User: The target is a bacterial endonuclease/exonuclease/phosphatase domain-containing protein.

Target sequence: MKIASFNINGIKARTPALLEWLKEAKPDVALLQEIKSVDEAFPREIFEELGYNVETHGQKSFNGVAILSKYPLREIERGLPGDKSDEQARWIEATICLPHEIKICCLYLPNGNPLPGPKYDYKLEWMDRLYNRAKELISSEKPSLMAGDFNIIPQAEDAASPKTG

Starting minibinder: MRFDEREVTSADGRTTIRITAYEDDDGRVVELVATVRDEDGRSIFLMGLFSRDDEFADRLRGLFSNIDPRVVETPAGARIAEFEFDL

Modelled complex:
Amino acid sequence: MKIASFNINGIKARTPALLEWLKEAKPDVALLQEIKSVDEAFPREIFEELGYNVETHGQKSFNGVAILSKYPLREIERGLPGDKSDEQARWIEATICLPHEIKICCLYLPNGNPLPGPKYDYKLEWMDRLYNRAKELISSEKPSLMAGDFNIIPQAEDAASPKTG
Amino acid sequence: MRFDEREVTSADGRTTIRITAYEDDDGRVVELVATVRDEDGRSIFLMGLFSRDDEFADRLRGLFSNIDPRVVETPAGARIAEFEFDL
Repeated sequence: MKIASFNINGIKARTPALLEWLKEAKPDVALLQEIKSVDEAFPREIFEELGYNVETHGQKSFNGVAILSKYPLREIERGLPGDKSDEQARWIEATICLPHEIKICCLYLPNGNPLPGPKYDYKLEWMDRLYNRAKELISSEKPSLMAGDFNIIPQAEDAASPKTG
Repeated sequence: MRFDEREVTSADGRTTIRITAYEDDDGRVVELVATVRDEDGRSIFLMGLFSRDDEFADRLRGLFSNIDPRVVETPAGARIAEFEFDL
């Protein structure tokens, strides 16, 4: 299995480069960050023609995450749990079968600048929710994978390794 | 918590991939974490694999040794983290 994580910084501008890379590398799963597109404007058909199933969680102009998979995607969840008012498109989950079911999570961590401030407070809250979701995934019967773009200070373990130690 | 760790440096020498395997009390690998860092030590990508399923956990120890992590740079300077492994 080949999995890739790619911050594409705008799907509209980067579709040609993404297509060329997909044809060359042929990943089984590609996790995209910063698509900067609403779901309806995402160019799904181009990737579907290459044999990729496409699921997106996007917003206008900022953020956005996507899963491209050679395997069927099921049980799609959009948004990190724990705050129904959070509309920032930074998390998508799906299940693939290989032949075991695996939960795949794509994330785009909040930047949190400037410090201090409301963006930093949002980042801390988001990281607390990430920690809680990762605890749930570790406790579950189903294997899970999460990957994405992290803005993490070098001396700390990040939230994607949420062990109690 | 017990762990094993290894590092791989990208072909251009500009990025480091650290892979950490965390063990339970029975010595089974239950978490596999890969962190990608740039020359300044900033984390730019992360992947975590988690399972307490017995069949998948038996595979995670093999994956720690055999996972082939790479960072590829596009002509525009964007970085792609690639992880190849058998399930």

Expert: All structures and binding outcomes discussed here are computed predictions, not measurements.

User: The first step is I44V, G48I and D86E. Binder Gly48 forms a backbone hydrogen bond with target Met146, while Ile44 grazes target residues Gly148 to Phe150 and Asp86 grazes target Met1. What happens?

Expert: The calculation is essentially indifferent, so the starting design stays. Ile48 keeps the backbone bond and adds side-chain contact with target Met146, while Val44 and Glu86 remain peripheral. The extra packing brings no evident gain in this combination.

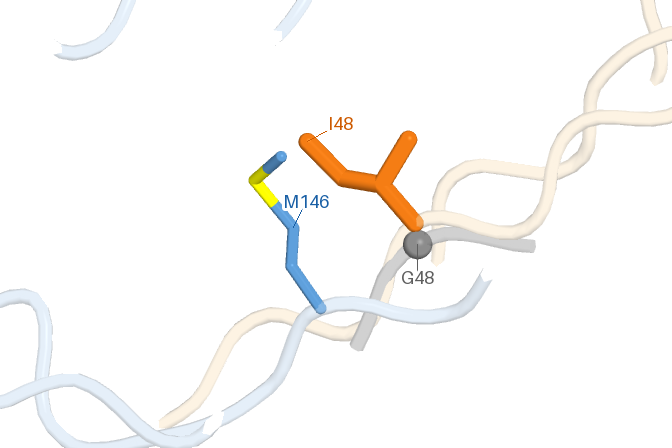
G48I beside target Met146, with the old side chain gray, the new one orange and the target blue. The close-ups each come from a single predicted structure, whose polar contacts are dashed; only those that persist from model to model count as bonds in the text.

User: What about G41K, F45K and F50M? Gly41 skims target Pro154, Phe45 rests against target Ser5, and Phe50 lies on target Ile138 and Met146.

Expert: This set is disfavored and dropped. Lys41 finds no steady partner, Lys45 forms a salt bridge with target Asp149, and Met50 adds target Leu137 to its contacts. Binder Glu82 loses its hydrogen bond to target Trp21. Confining a charged lysine may cost more than the salt bridge repays, though no substitution is isolated.

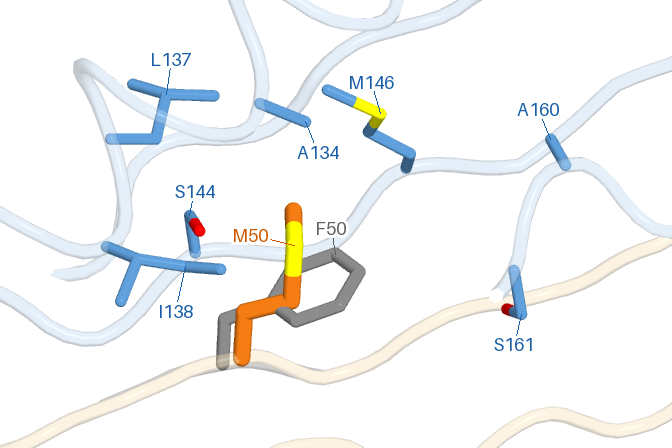
F50M among target Leu137, Ile138 and Met146.

User: Next come Y22F, S43V and V72R. Tyr22 and Val72 have no lasting target contact, and Ser43 brushes target Asn151 and Ile152.

Expert: The calculation favors these, and they become part of the best design so far. Val43 makes a backbone hydrogen bond with target Ile152, perhaps because a β-branched residue steadies the strand. Arg72 lies against target Trp21 and forms a salt bridge with target Glu24. Phe22 makes no steady contact, so the other two offer the likelier explanation.

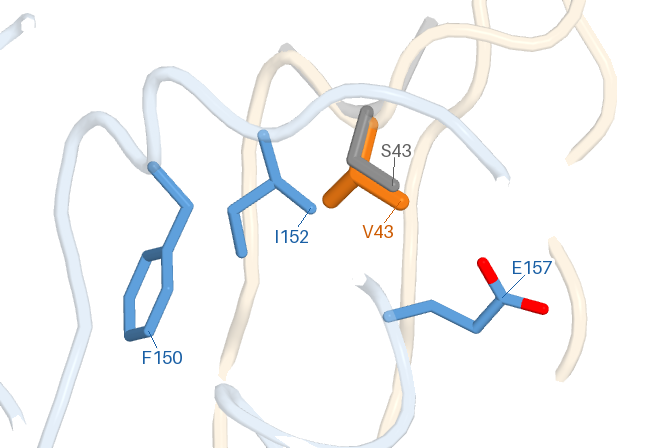
S43V near target Phe150 and Ile152.

User: And F45H, F50M and D53K? Phe45 contacts target Ser5, Phe50 covers target Ile138 and Met146, and Asp53 just reaches target Glu141.

Expert: All three are carried forward, as the combination is favored. His45 hydrogen-bonds to target Ser5 and touches target Phe6, Met50 preserves the earlier contacts, and Lys53 settles against target Glu141. Histidine plausibly suits a site with both a hydroxyl and a ring, while lysine removes a negative charge beside a glutamate. F50M also appears in the disfavored second step, so its own contribution is unclear.

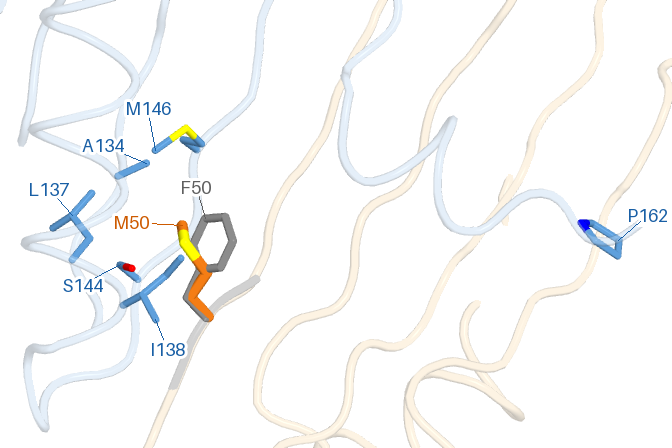
F50M with target Ile138, Ser144 and Met146.

User: How do E31P, S51A and A76G fare? Ser51 sits against target Pro143, while Glu31 and Ala76 lightly touch target Ile138 and Arg14, respectively.

Expert: They are strongly disfavored and discarded. Ala51 still meets target Pro143, but the two light contacts vanish and the binder shifts position. Proline at 31 removes a backbone hydrogen-bond donor from a strand, and glycine at 76 loosens a loop, so the trouble may lie in the binder's own fold.

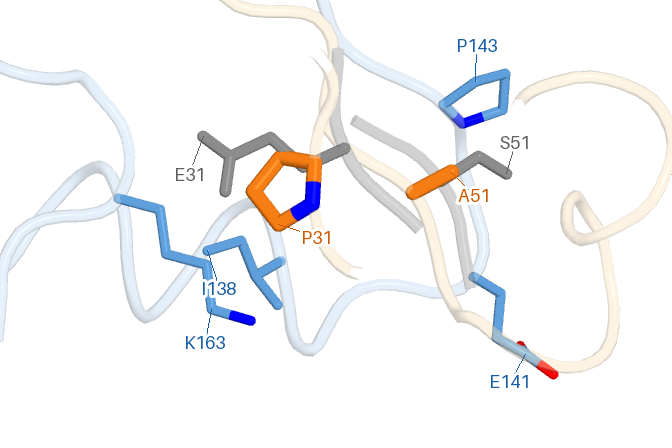
S51A and E31P with target Ile138 and Pro143.

User: Consider R18F, H45N and E84R. Arg18 has no steady target partner, His45 engages target Ser5 and Phe6, and Glu84 skims target Met1 and Lys2.

Expert: The calculation heavily disfavors them, and none is kept. Asn45 hydrogen-bonds to target Ser5 and Gln33 but leaves target Phe6. Arg84 lies against target Lys2, Phe18 stays out of contact, and binder Arg72 loses its salt bridge. Lost ring packing and neighboring positive charges could outweigh the added hydrogen bond.

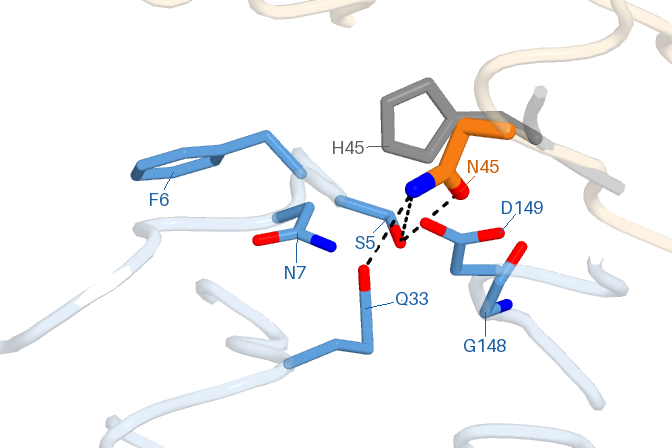
H45N beside target Ser5, Phe6 and Gln33.

User: What about E82Q and L87A? Glu82 has a salt bridge with target Lys2 and a hydrogen bond to target Trp21. The terminal Leu87 leans on target Ile102.

Expert: This pair is strongly disfavored, leaving the best design so far unchanged. Gln82 still touches target Lys2 but makes neither polar interaction, and Ala87 only grazes target Met1. Losing the charge pair and shrinking the hydrophobic end of the chain probably both matter, though the step cannot separate them.

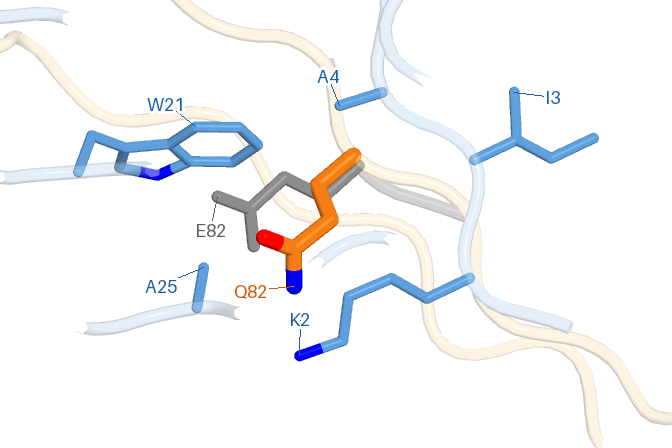
E82Q near target Lys2 and Trp21.

User: Next are L46F, F56V and E82Y. Leu46 touches target Phe150 and pairs its backbone with target Gly148. Phe56, in the binder's helix, meets target His100 and Pro143, and Glu82 holds target Lys2 and Trp21.

Expert: These are disfavored by a wide margin and set aside. Phe46 reaches further, including to target Leu107 and Met146, but Val56 scarcely meets target Pro143, and Tyr82 lacks the salt bridge and hydrogen bond. Those losses may dominate, or the larger ring at 46 may crowd the interface.

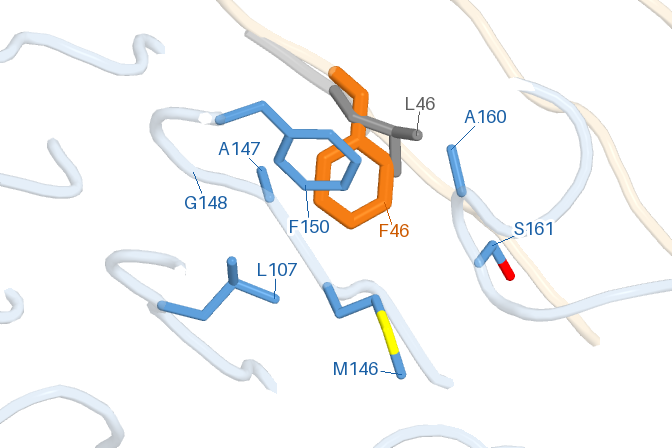
L46F among target Leu107, Met146 and Phe150.

User: And V43I, M50N and R52W? Val43 now lies loosely near target Phe150 and Asn151, Met50 covers target Ile138 and Met146, and Arg52 also rests on target Ile138.

Expert: The calculation disfavors the set, so it is not retained. Ile43, Asn50 and Trp52 gain hydrogen bonds to target Ile152, Ser144 and Ile138, respectively, but Asn50 gives up target Met146. A short polar side chain seems a poor match for that hydrophobic patch.

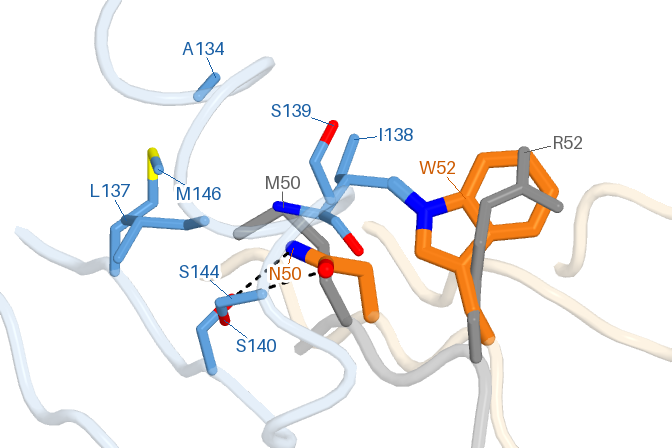
M50N and R52W with target Ile138, Ser144 and Met146.

User: What do L46A and G48I do? Leu46 and Gly48 pair their backbones with target Gly148 and Met146, and Leu46 also contacts target Phe150.

Expert: Together they are favored, giving a new best design so far. Both backbone bonds persist, Ala46 still touches target Phe150, and Ile48 spans target Met146 and Phe150. Binder Met50 also gains target Ala134. Positions 46 and 48 share one face of the strand, so alanine may make room for isoleucine. That would fit the neutral first step, where Ile48 sits beside Leu46, although other residues differ too.

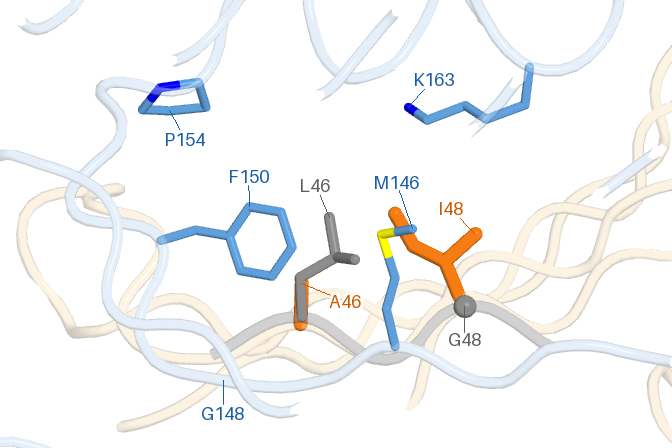
L46A and G48I beside target Met146, Gly148 and Phe150.

User: Now R14L, E31R and R52K. Binder Arg14 has no stable target contact, Glu31 brushes target Ser161 and Lys163, and Arg52 meets target Ile138 through packing and a backbone bond.

Expert: The calculation shows no real preference, and nothing is adopted. Arg31 hydrogen-bonds to the backbone of target Ala160, Lys52 keeps the packing but loses the backbone bond, and Leu14 stays clear. The gain and loss may cancel.

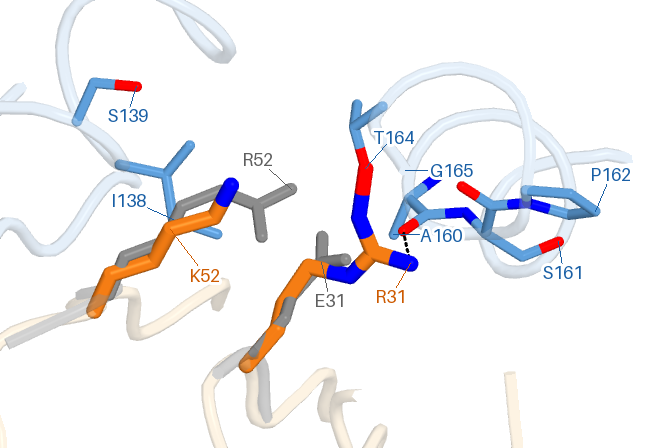
E31R and R52K with target Ile138, Ala160 and Ser161.

User: How about A78L, R79P and F83Y, all in one strand? Ala78 skims target Phe6 and Asn7, Arg79 grazes target Ser5, and Phe83 shares a backbone hydrogen bond with target Ile3.

Expert: This variant is disfavored and left behind. Leu78 gains contact with target Phe6 and Arg14, Pro79 makes only light contact, and Tyr83 keeps the backbone bond. The contacts do not explain the decline, but proline may distort a strand that pairs with the target.

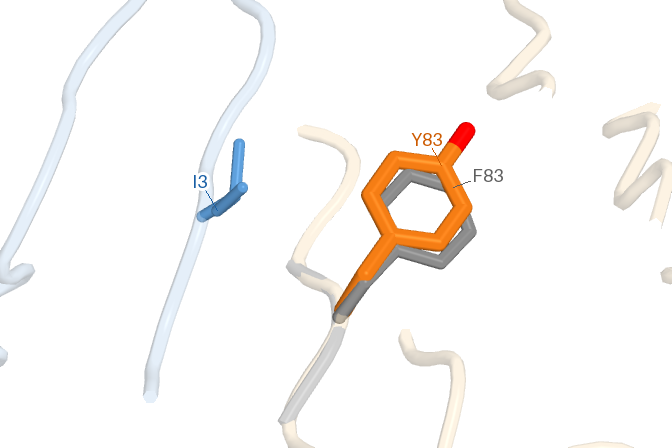
F83Y beside target Ile3.

User: What about R42N and F56Y? Arg42 hydrogen-bonds to target Asn151, and Phe56 lies against target His100 and Pro143.

Expert: They are neither favored nor disfavored, so the best design so far stands. Asn42 loses the hydrogen bond, Tyr56 retains only target Pro143, and binder Phe85 gains target Leu145. The bond from position 42 appears dispensable here, and another aromatic ring seems acceptable at 56.

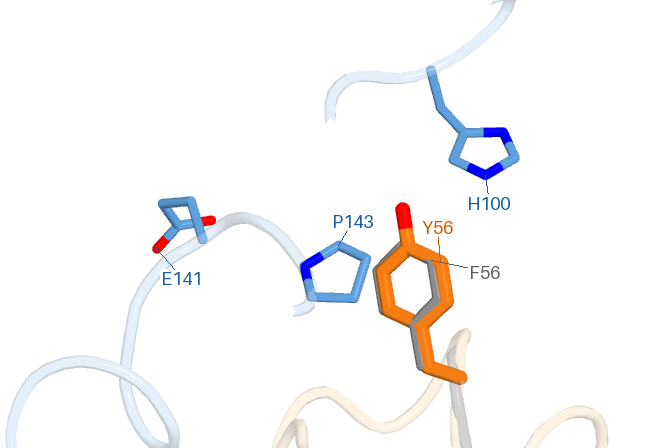
F56Y near target His100 and Pro143.

User: Suppose R79P and F83Y come without A78L. Again, Arg79 lightly touches target Ser5 and Phe83 pairs with target Ile3.

Expert: The calculation strongly disfavors the pair, which is dropped. Tyr83 keeps its backbone bond and Pro79 grazes target Phe6, but the binder shifts and its His45 loses the hydrogen bond to target Ser5. Since the version with A78L suffers less, leucine's added packing may cushion the damage.

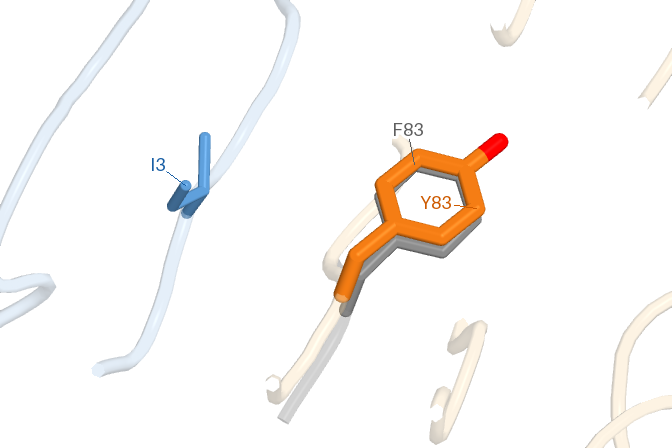
F83Y with target Ile3.

User: And S51W with K53Y? Ser51 contacts target Pro143, and Lys53 contacts target Glu141.

Expert: These are disfavored and not carried forward. Trp51 still meets target Pro143 and Tyr53 hydrogen-bonds to target Glu141, but binder Val30 loses target Ile138. The bulky rings may fit poorly, or losing the positive charge near the glutamate may be costly.

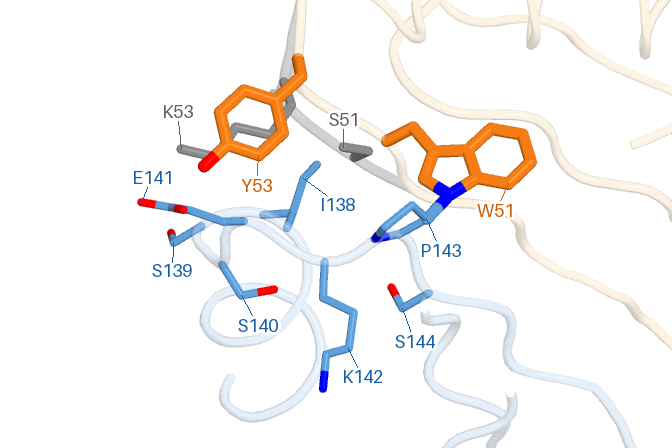
K53Y and S51W beside target Glu141 and Pro143.

User: What happens with R28G, F56Y and F83Y? Arg28 has no steady target contact, Phe56 touches target His100 and Pro143, and Phe83 pairs with target Ile3.

Expert: The calculation rates this about level, so the best design so far remains. Both tyrosines preserve those contacts, and Gly28 makes none. Tyr83 thus looks tolerable, pointing to Pro79 as the likelier problem in the steps that combine them.

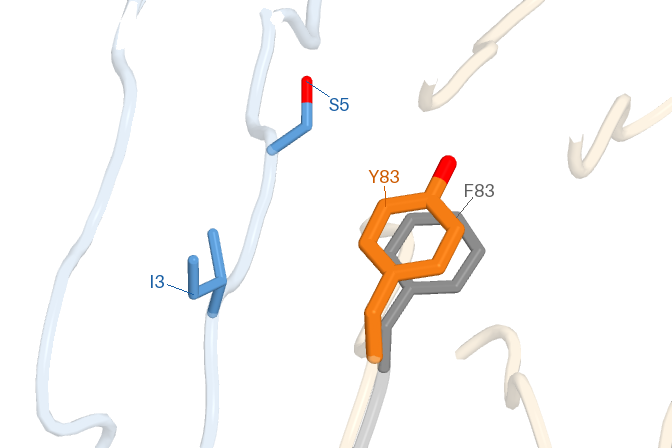
F83Y near target Ile3 and Ser5.

User: Consider R37E, M50N and L87Q. Arg37 skims target Pro154, Met50 nestles among target Ala134, Leu137, Ile138 and Met146, and Leu87 rests on target Met1.

Expert: This combination is heavily disfavored and discarded. The binder cannot be placed reliably, so its new contacts are unknown. Making two hydrophobic contact residues polar is a plausible cause, consistent with the earlier set containing M50N, though the charge reversal at 37 may contribute.

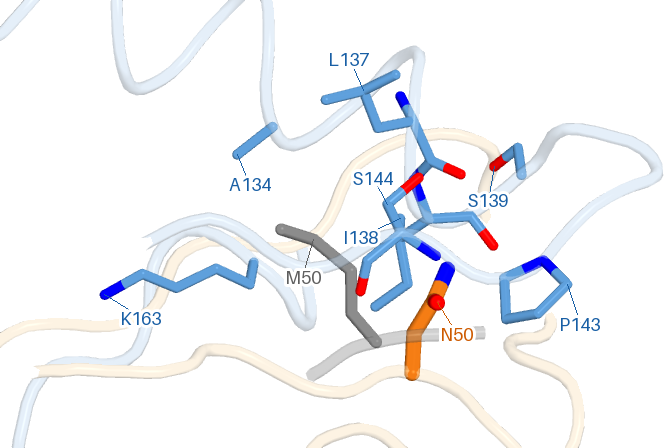
M50N laid onto the earlier design's pose, among target Ala134, Leu137 and Ile138.

User: Which design is best overall, and what does this target want from a binder?

Expert: The best carries Y22F, S43V, F45H, L46A, G48I, F50M, D53K and V72R. The calculation strongly favors it over the start, and its interface is predicted with confidence.

Final sequence: MRFDEREVTSADGRTTIRITAFEDDDGRVVELVATVRDEDGRVIHAMILMSRKDEFADRLRGLFSNIDPRVRETPAGARIAEFEFDL

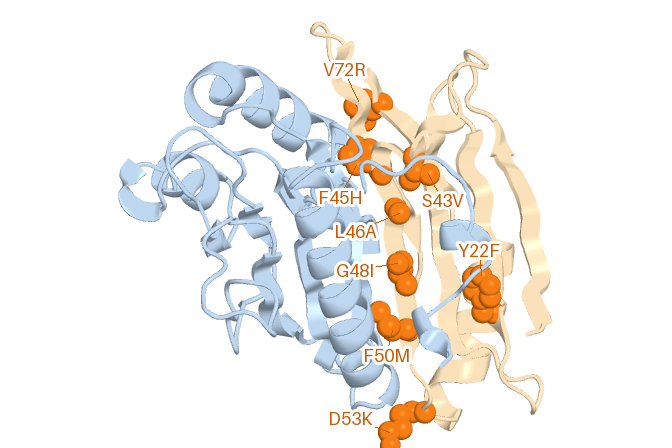
The final complex, with the target pale blue, the binder pale orange and side chains that differ from the start as orange spheres.

The predictions favor a binder that pairs two of its strands with the target's backbone. Binder positions 43, 46, 48 and 50 bond to target Ile152, Gly148, Met146 and Ser144, while positions 81, 83 and 85 bond to target Ser5, Ile3 and Met1.

For packing, they favor a small residue at 46 beside isoleucine at 48, over target Met146 and Phe150, and a hydrophobic side chain at 50 against the target helix bearing Ile138. The preferred designs also keep an aromatic ring at 56 near target Pro143 and leucine at 87.

Among polar residues, they favor histidine at 45 for target Ser5 and Phe6, glutamate at 82 for target Lys2 and Trp21, and positive charges at 72 and 53 near target Glu24 and Glu141.

They disfavor sets that put proline in strands, asparagine at 50 or bulky rings at 51 and 53, or that remove the charge at 82, even when new contacts appear. Because the substitutions come in groups, each single-position preference remains an inference.